# Side-chain preferences of a minibinder against a DUF2218 domain

A helical glutamate stands out on the surface of the target, a DUF2218 domain-containing protein from Rhodobacterales. The starting minibinder, 94 residues long, surrounds it with nonpolar side chains and pairs its charge with an arginine.

Target sequence: MQGQFRSTGRFSTPNAQKYMVQLCKHFGHKVPAEVEGDAGQVTFGMGLAQMQSDDQALTVVLSGDSGEAVASLQEVIDSHLQRFAFREEFSGMDWSVVAA

Starting binder sequence: GISEKELEELLKEFKKKLNPVEYALARFLGLAAKRDGASAKDVEEAINEVLELVKKKKLTEKNLEEVKKKHKAFRGLDPKKVIKPYIMLEELFS

The two are predicted to dock like this:
């Protein structure tokens, strides 16, 4: 399920895999989510989040069928990371402009 | 229609007052209305009317059709495409 509209976000952190796993486990209670190594994926009803972690950053690529759906998913990700990464004073991923 | 800057300013004001679900919905509606060429005044009024339905727990397809009749901002809006994301947002933030 991949839509035309996308945004890529980056959060520089040495704890990227931990946060990726937290995100996938949290959302997996409600929607399909997978983790395999340093990659993760969450299938939201309004779009898809594809995640990659390494020792420097968490990268999230959001895709959906409308720009507004992708923008809503940006808020979903940011709000949850704010809780998970509160010790790092997280204030939002560095999201690219939503574009088709 | 509403400019990118006008929408950003409007959404900044909403972010100050709204909980995360309400704000995510307002952002969704604003972007959808901007795509359809709506004026800034009509966008703000239409979003506020939807938010009142949310606060009263009356955001349904039927009630959203009534808001759509009053506001050209939502002329191209499909009520099912608002209700489905709203339900998901409520679930994801619970």
């Amino acid at each position: 399920m991949q839509g035309q509209f996308r945004s890529t976000g980056r959060f520089s952190t040495p704890n990227a895999q931990k946060y990726m796993v937290q995100l996938c486990k949290h959302f997996g209670h409600k929607v399909p989510a997978e983790v395999e190594g340093d990659a993760g994926q969450v299938t939201f009803g309004m779009g898809l989040a594809q995640m990659q972690s390494d020792d420097q950053a968490l990268t999230v690529v959001l895709s959906g069928d409308s720009g507004e759906a992708v923008a809503s998913l940006q808020e979903v990700i940011d709000s949850h990371l704010q809780r998970f990464a509160f010790r790092e004073e997280f204030s939002g991923m560095d999201w690219s402009v939503v574009a088709a | 229609g509403i400019s990118e800057k006008e929408l950003e300013e409007l959404l900044k004001e909403f972010k100050k007052k709204l909980n995360p679900v309400e704000y995510a919905l307002a952002r969704f509606l604003g972007l959808a209305a901007k795509r359809d060429g709506a004026s800034a005044k009509d966008v703000e009024e239409a979003i506020n009317e939807v938010l009142e339905l949310v606060k009263k727990k009356k955001l349904t397809e039927k009630n959203l059709e009534e808001v759509k009749k009053k506001h050209k901002a939502f002329r191209g809006l499909d009520p099912k495409k608002v209700i489905k994301p709203y339900i998901m947002l409520e679930e994801l933030f619970s």

The glutamate is target Glu68, and the binder meets it with helix 2. Binder helix 5 covers a more hydrophobic patch formed by target Phe27, Phe44, Met46 and Val76, bordered by Lys30 and His80. Each design makes one replacement in the incumbent, the best binder so far, and is compared with it. All structures and binding effects are computed rather than measured, and may be mistaken.

## 1. Phe93His

Binder Phe93, on helix 5, rests against target Val76, Ser79 and His80. With histidine in its place, the design underperforms in silico. No reliable bound arrangement emerges, but a smaller, more polar ring is plausibly a poorer cover for the valine.

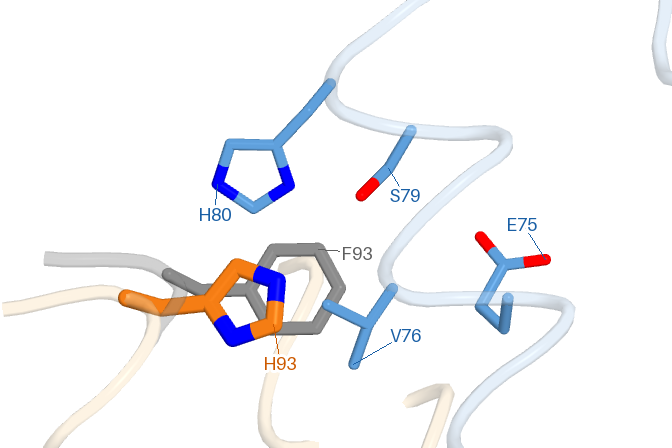
Phe93His beside target Glu75, Val76, Ser79 and His80, with the old side chain gray, the new one orange and target residues blue. Only one of the repeated predictions is pictured each time, with dashes for its possible hydrogen bonds; the text follows the consensus of the predictions, so the two can differ.

## 2. Met88Gly

Met88Gly removes a helix 5 side chain that lies against target Gly45 and Met46. Predicted affinity falls, and the binder's placement becomes uncertain. Glycine offers almost no hydrophobic surface and tends to loosen helices, so either effect could be responsible.

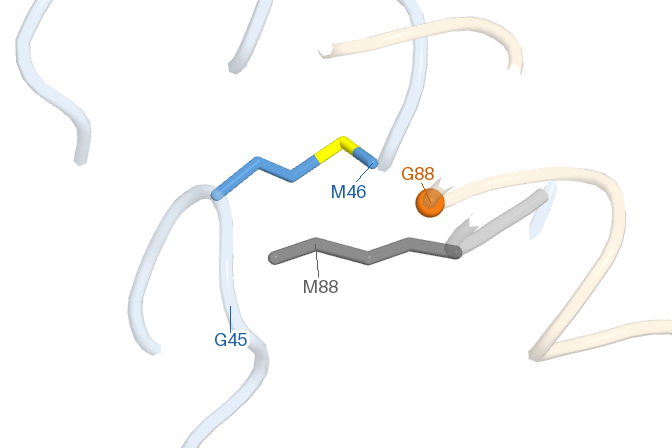
Met88Gly with target Gly45 and Met46.

## 3. Glu91Asn

Binder Glu91, which leans on target Lys30 from helix 5, becomes a shorter, neutral asparagine. Predicted binding is essentially unchanged, and the replacement is not kept. Asn91 makes a backbone hydrogen bond with Lys30. The acidic group apparently contributes little net benefit, despite the neighboring positive charge.

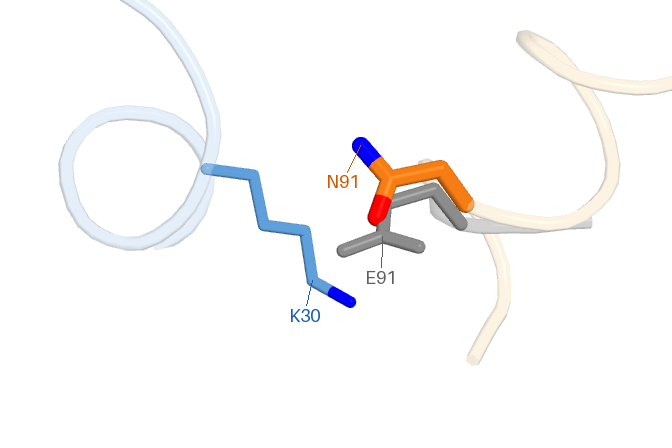
Glu91Asn with target Lys30.

## 4. Ala24Arg

Ala24Arg puts a long, charged side chain on binder helix 2, where alanine only grazes target Ser72 and Glu75. The design comes out behind in the prediction. Its contacts cannot be assigned with confidence; arginine may need more room than the gap offers, even with a glutamate nearby.

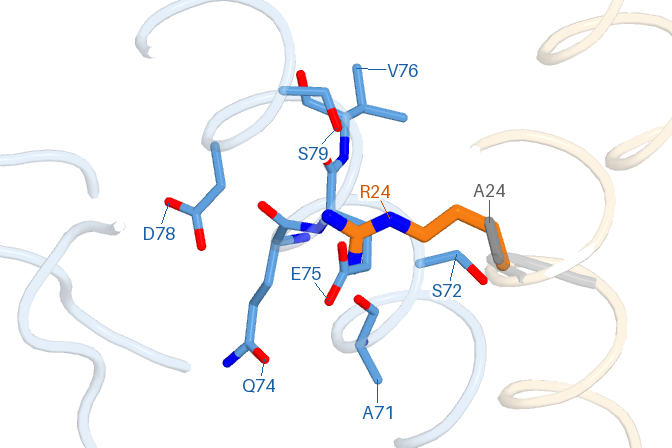
Ala24Arg, laid onto the incumbent's pose, among target residues including Ser72, Glu75 and Val76.

## 5. Phe28Gln

The ring of binder Phe28, on helix 2, covers target Glu68 and Ala69. Replacing it with glutamine reduces predicted binding and leaves no dependable model of the complex. A flexible amide probably cannot match the ring's broad contact with the alanine and the carbon stem of the glutamate.

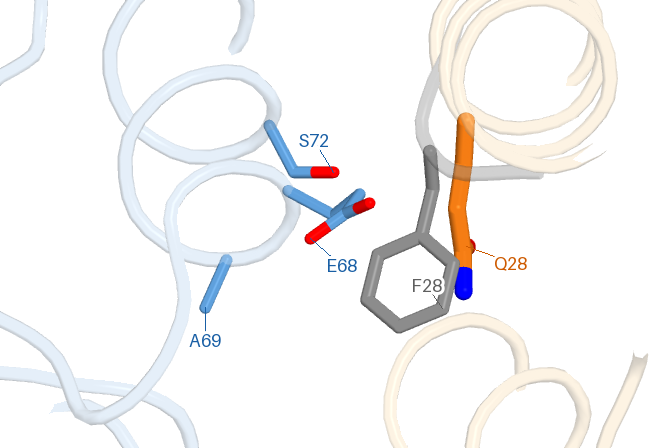
Phe28Gln with target Glu68, Ala69 and Ser72.

## 6. Phe93Asn

Asparagine now replaces binder Phe93, the ring adjoining target Val76, Ser79 and His80. Predicted affinity falls, with no well-defined binding mode. Taken with the histidine result, this suggests that the position needs nonpolar bulk.

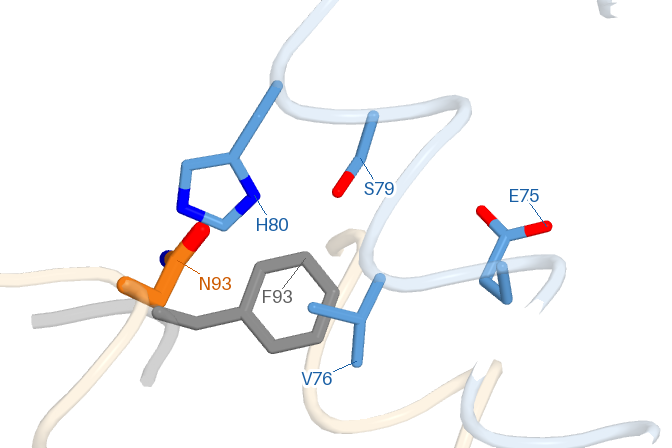
Phe93Asn with target Glu75, Val76, Ser79 and His80.

## 7. Leu92Phe

Binder Leu92 nestles among target Phe27, Phe44 and Val76, and Leu92Phe enlarges this helix 5 side chain while keeping it hydrophobic. The design underperforms the incumbent in silico. The new ring cannot be placed reliably, and may be too large or rigid for the space leucine occupies.

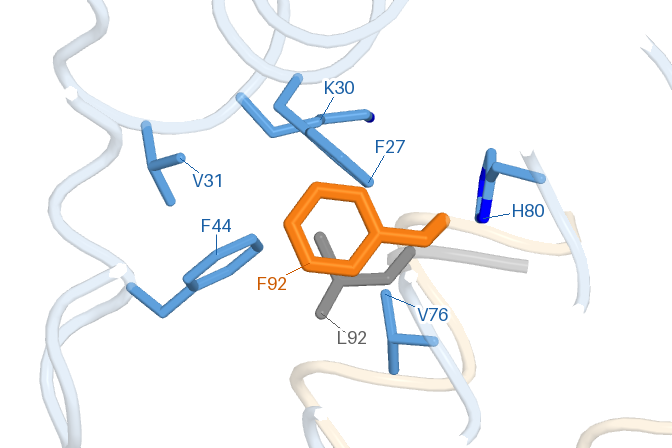
Leu92Phe with target Phe27, Lys30, Val31, Phe44, Val76 and His80.

## 8. Ala32Gly

Ala32Gly deletes a methyl group on binder helix 2 that touches target Glu68. The prediction puts the two designs about level, so alanine stays. Glycine only brushes Glu68, and binder Phe28 loses contact with target Ala69, which suggests that neither interaction matters much alone.

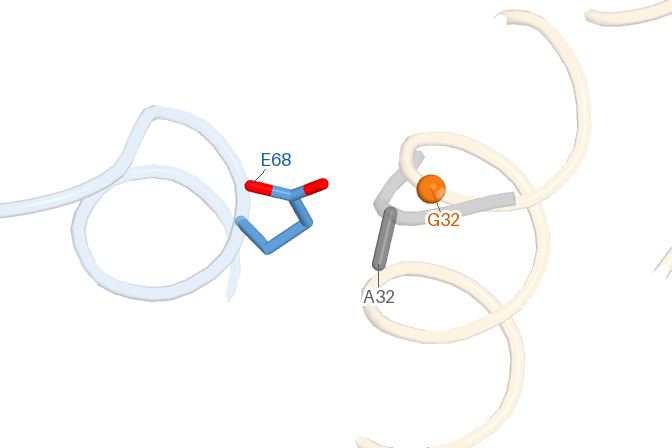
Ala32Gly with target Glu68.

## 9. Glu91Ile

Binder Glu91, the neighbor of target Lys30, is exchanged for a branched, nonpolar isoleucine. Predicted affinity rises sharply, and this design becomes the incumbent.

Ile91 both presses against Lys30 and forms a backbone hydrogen bond with it. Elsewhere, binder Ala24 settles against target Ser72, and binder Met88 trades target Gly45 for target Val31. Asparagine also removes the charge and makes a backbone bond, yet brings no gain. The likelier cause is therefore nonpolar contact with the lysine's long hydrocarbon chain, perhaps helped by the accompanying shifts.

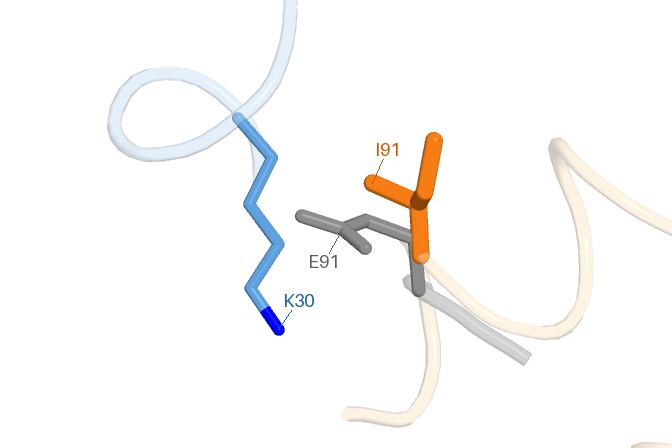
Glu91Ile with target Lys30.

## 10. Leu31Val

With Ile91 in place, Leu31Val shortens a side chain on binder helix 2 that abuts target Glu68. The design comes out ahead in the prediction and is carried forward. Binder Val31 touches target Gly67 as well as Glu68, while binder Leu89 gains contact with target Ser72. The shorter side chain may let the helix sit more snugly beside the glycine.

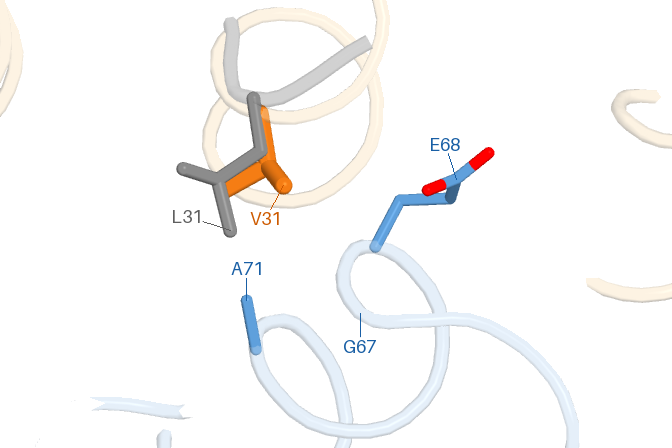
Binder Leu31Val with target Gly67, Glu68 and Ala71.

## 11. Glu52Asp

Binder Glu52, on helix 3, has no lasting contact with the target. Shortening it to aspartate leaves predicted binding about the same, and the incumbent stands. Aspartate keeps the charge and likewise stays clear of the interface, which probably explains the indifference.

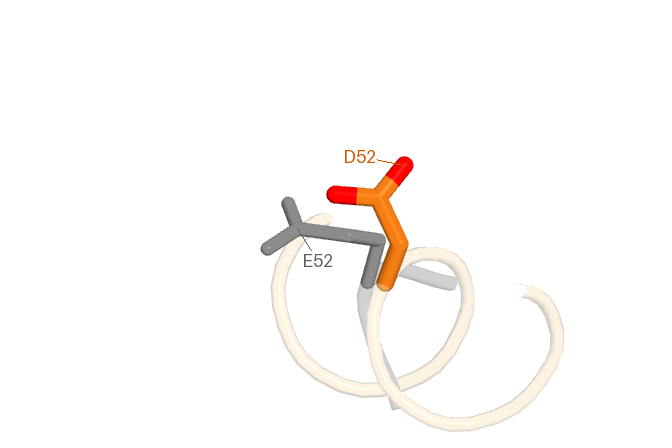
Glu52Asp, with no target residue close enough to draw.

## 12. Ile47Leu

Ile47Leu moves the branch point of another helix 3 side chain that does not consistently reach the target. The design roughly ties in silico and is not adopted. Leucine also finds no steady partner, although binder Val31 loses target Gly67 and binder Leu89 loses target Ser72. These are the contacts gained with Leu31Val, so they alone seem insufficient to explain its advantage.

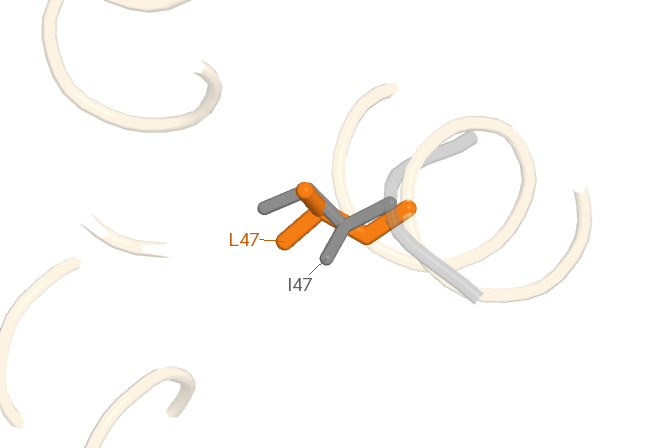
Ile47Leu, with no target residue near enough to be shown.

## 13. Arg27Pro

From helix 2, binder Arg27 lies along target Ala71 and hydrogen-bonds to its backbone and to target Gln74. When proline replaces it, predicted affinity falls steeply.

Pro27 touches target Glu68 and Ala71 but makes neither hydrogen bond. Binder Ala24 gains a backbone hydrogen bond with target Ser72 while losing Glu75, and binder Val31 and Ala32 part from target Gly67 and Glu68, respectively. Both the loss of arginine's bonds and proline's tendency to distort a helix could contribute.

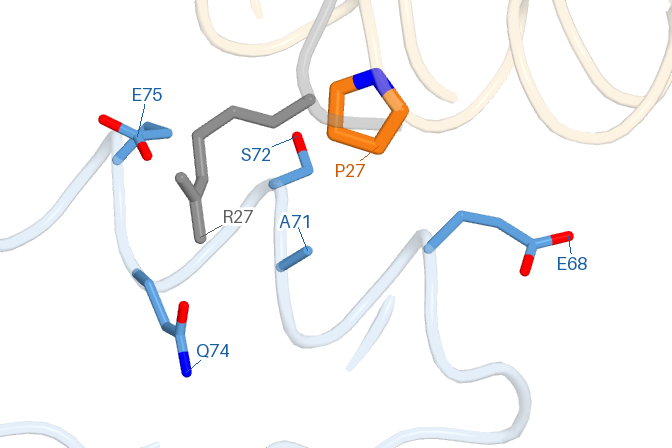
Arg27Pro with target Glu68, Ala71, Ser72, Gln74 and Glu75.

## 14. Leu89Glu

Leu89Glu introduces an acid on binder helix 5, where leucine meets target Met46 and Ser72. Predicted binding is greatly reduced, and no trustworthy pose is found. Burying a carboxylate beside methionine would probably strip away its water without supplying an opposite charge.

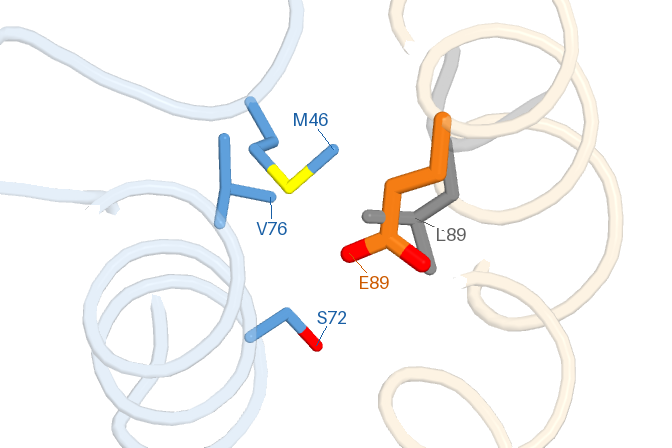
Leu89Glu with target Met46, Ser72 and Val76.

## 15. Leu92Lys

In the incumbent, binder Leu92 contacts target Phe27, Val31, Phe44 and Val76, with backbone hydrogen bonds to target Lys30 and His80. Given lysine here, the design comes out far behind in the prediction. Its bound geometry is unresolved, but a charge is likely costly in so nonpolar a pocket. Since phenylalanine also underperforms, shape appears to matter along with hydrophobicity.

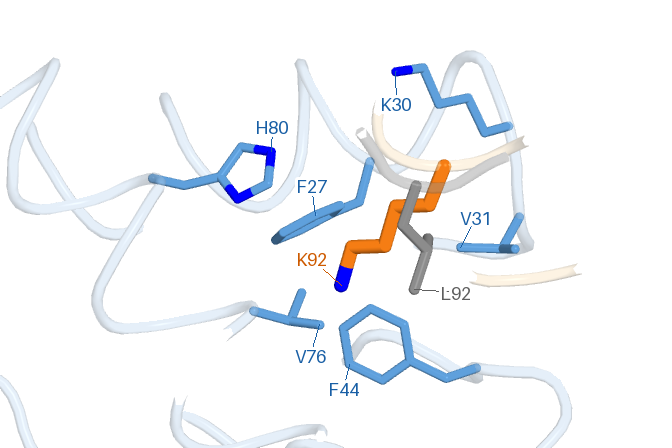
Leu92Lys, laid onto the incumbent's pose, with target Phe27, Lys30, Val31, Phe44, Val76 and His80.

## 16. Pro20Gln

Binder Pro20, which skims target Glu75 and Ser79 from helix 2, becomes glutamine. Predicted affinity holds roughly steady, and proline is retained. Gln20 makes only glancing contact with Ser79. Binder Arg27 gains contact with target Glu75, while binder Val31, Leu89 and Leu92 lose target Gly67, Ser72 and Val31, respectively. These shifts may be minor or may offset one another.

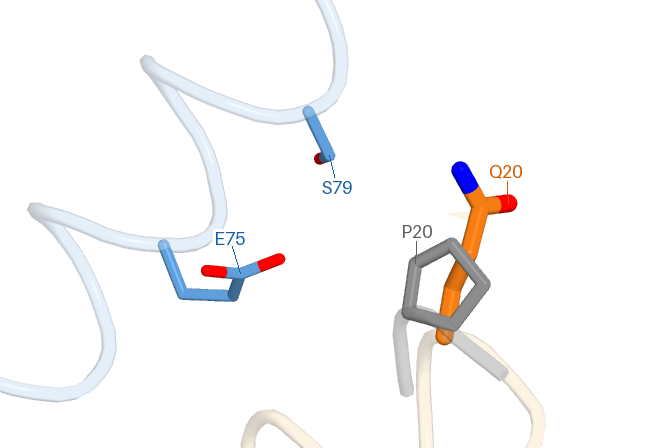
Pro20Gln with target Glu75 and Ser79.

## What the target asks of a binder

The best design overall is design 10, which carries Glu91Ile and Leu31Val and outperforms the starting binder in silico by a wide margin.

Final binder sequence: GISEKELEELLKEFKKKLNPVEYALARFLGVAAKRDGASAKDVEEAINEVLELVKKKKLTEKNLEEVKKKHKAFRGLDPKKVIKPYIMLEILFS

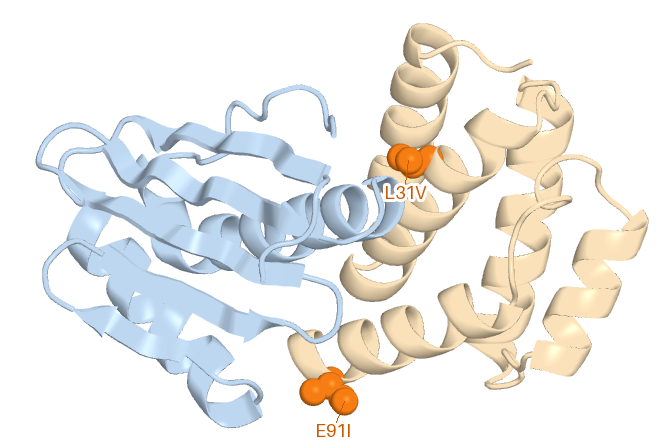
The final complex, with the target pale blue, the binder pale orange and the side chains from Leu31Val and Glu91Ile as orange spheres.

The predictions favor a nonpolar face on binder helix 5: leucine at 92 for the pocket lined by target Phe27, Phe44 and Val76, phenylalanine at 93 beside target Val76 and His80, and hydrophobic side chains at 88 and 89 against target Met46. At binder position 91, isoleucine is preferred to glutamate or asparagine, suggesting that target Lys30 is usefully treated as a hydrocarbon surface.

On binder helix 2, they favor a hydrogen-bonding arginine at 27 for target Ala71 and Gln74, a small residue at 24, and an aromatic ring at 28 with a compact valine at 31 around target Glu68. Binder Arg35 keeps its salt bridge to that glutamate, and binder Tyr23 its contact with target Glu75, though neither is tested by replacement.

The replacements tried at binder positions 20, 32, 47 and 52 make little computed difference. The predictions disfavor charge at 89 or 92, extra bulk at 24 or 92, polar substitutes for the rings at 28 and 93, glycine at 88 and proline at 27.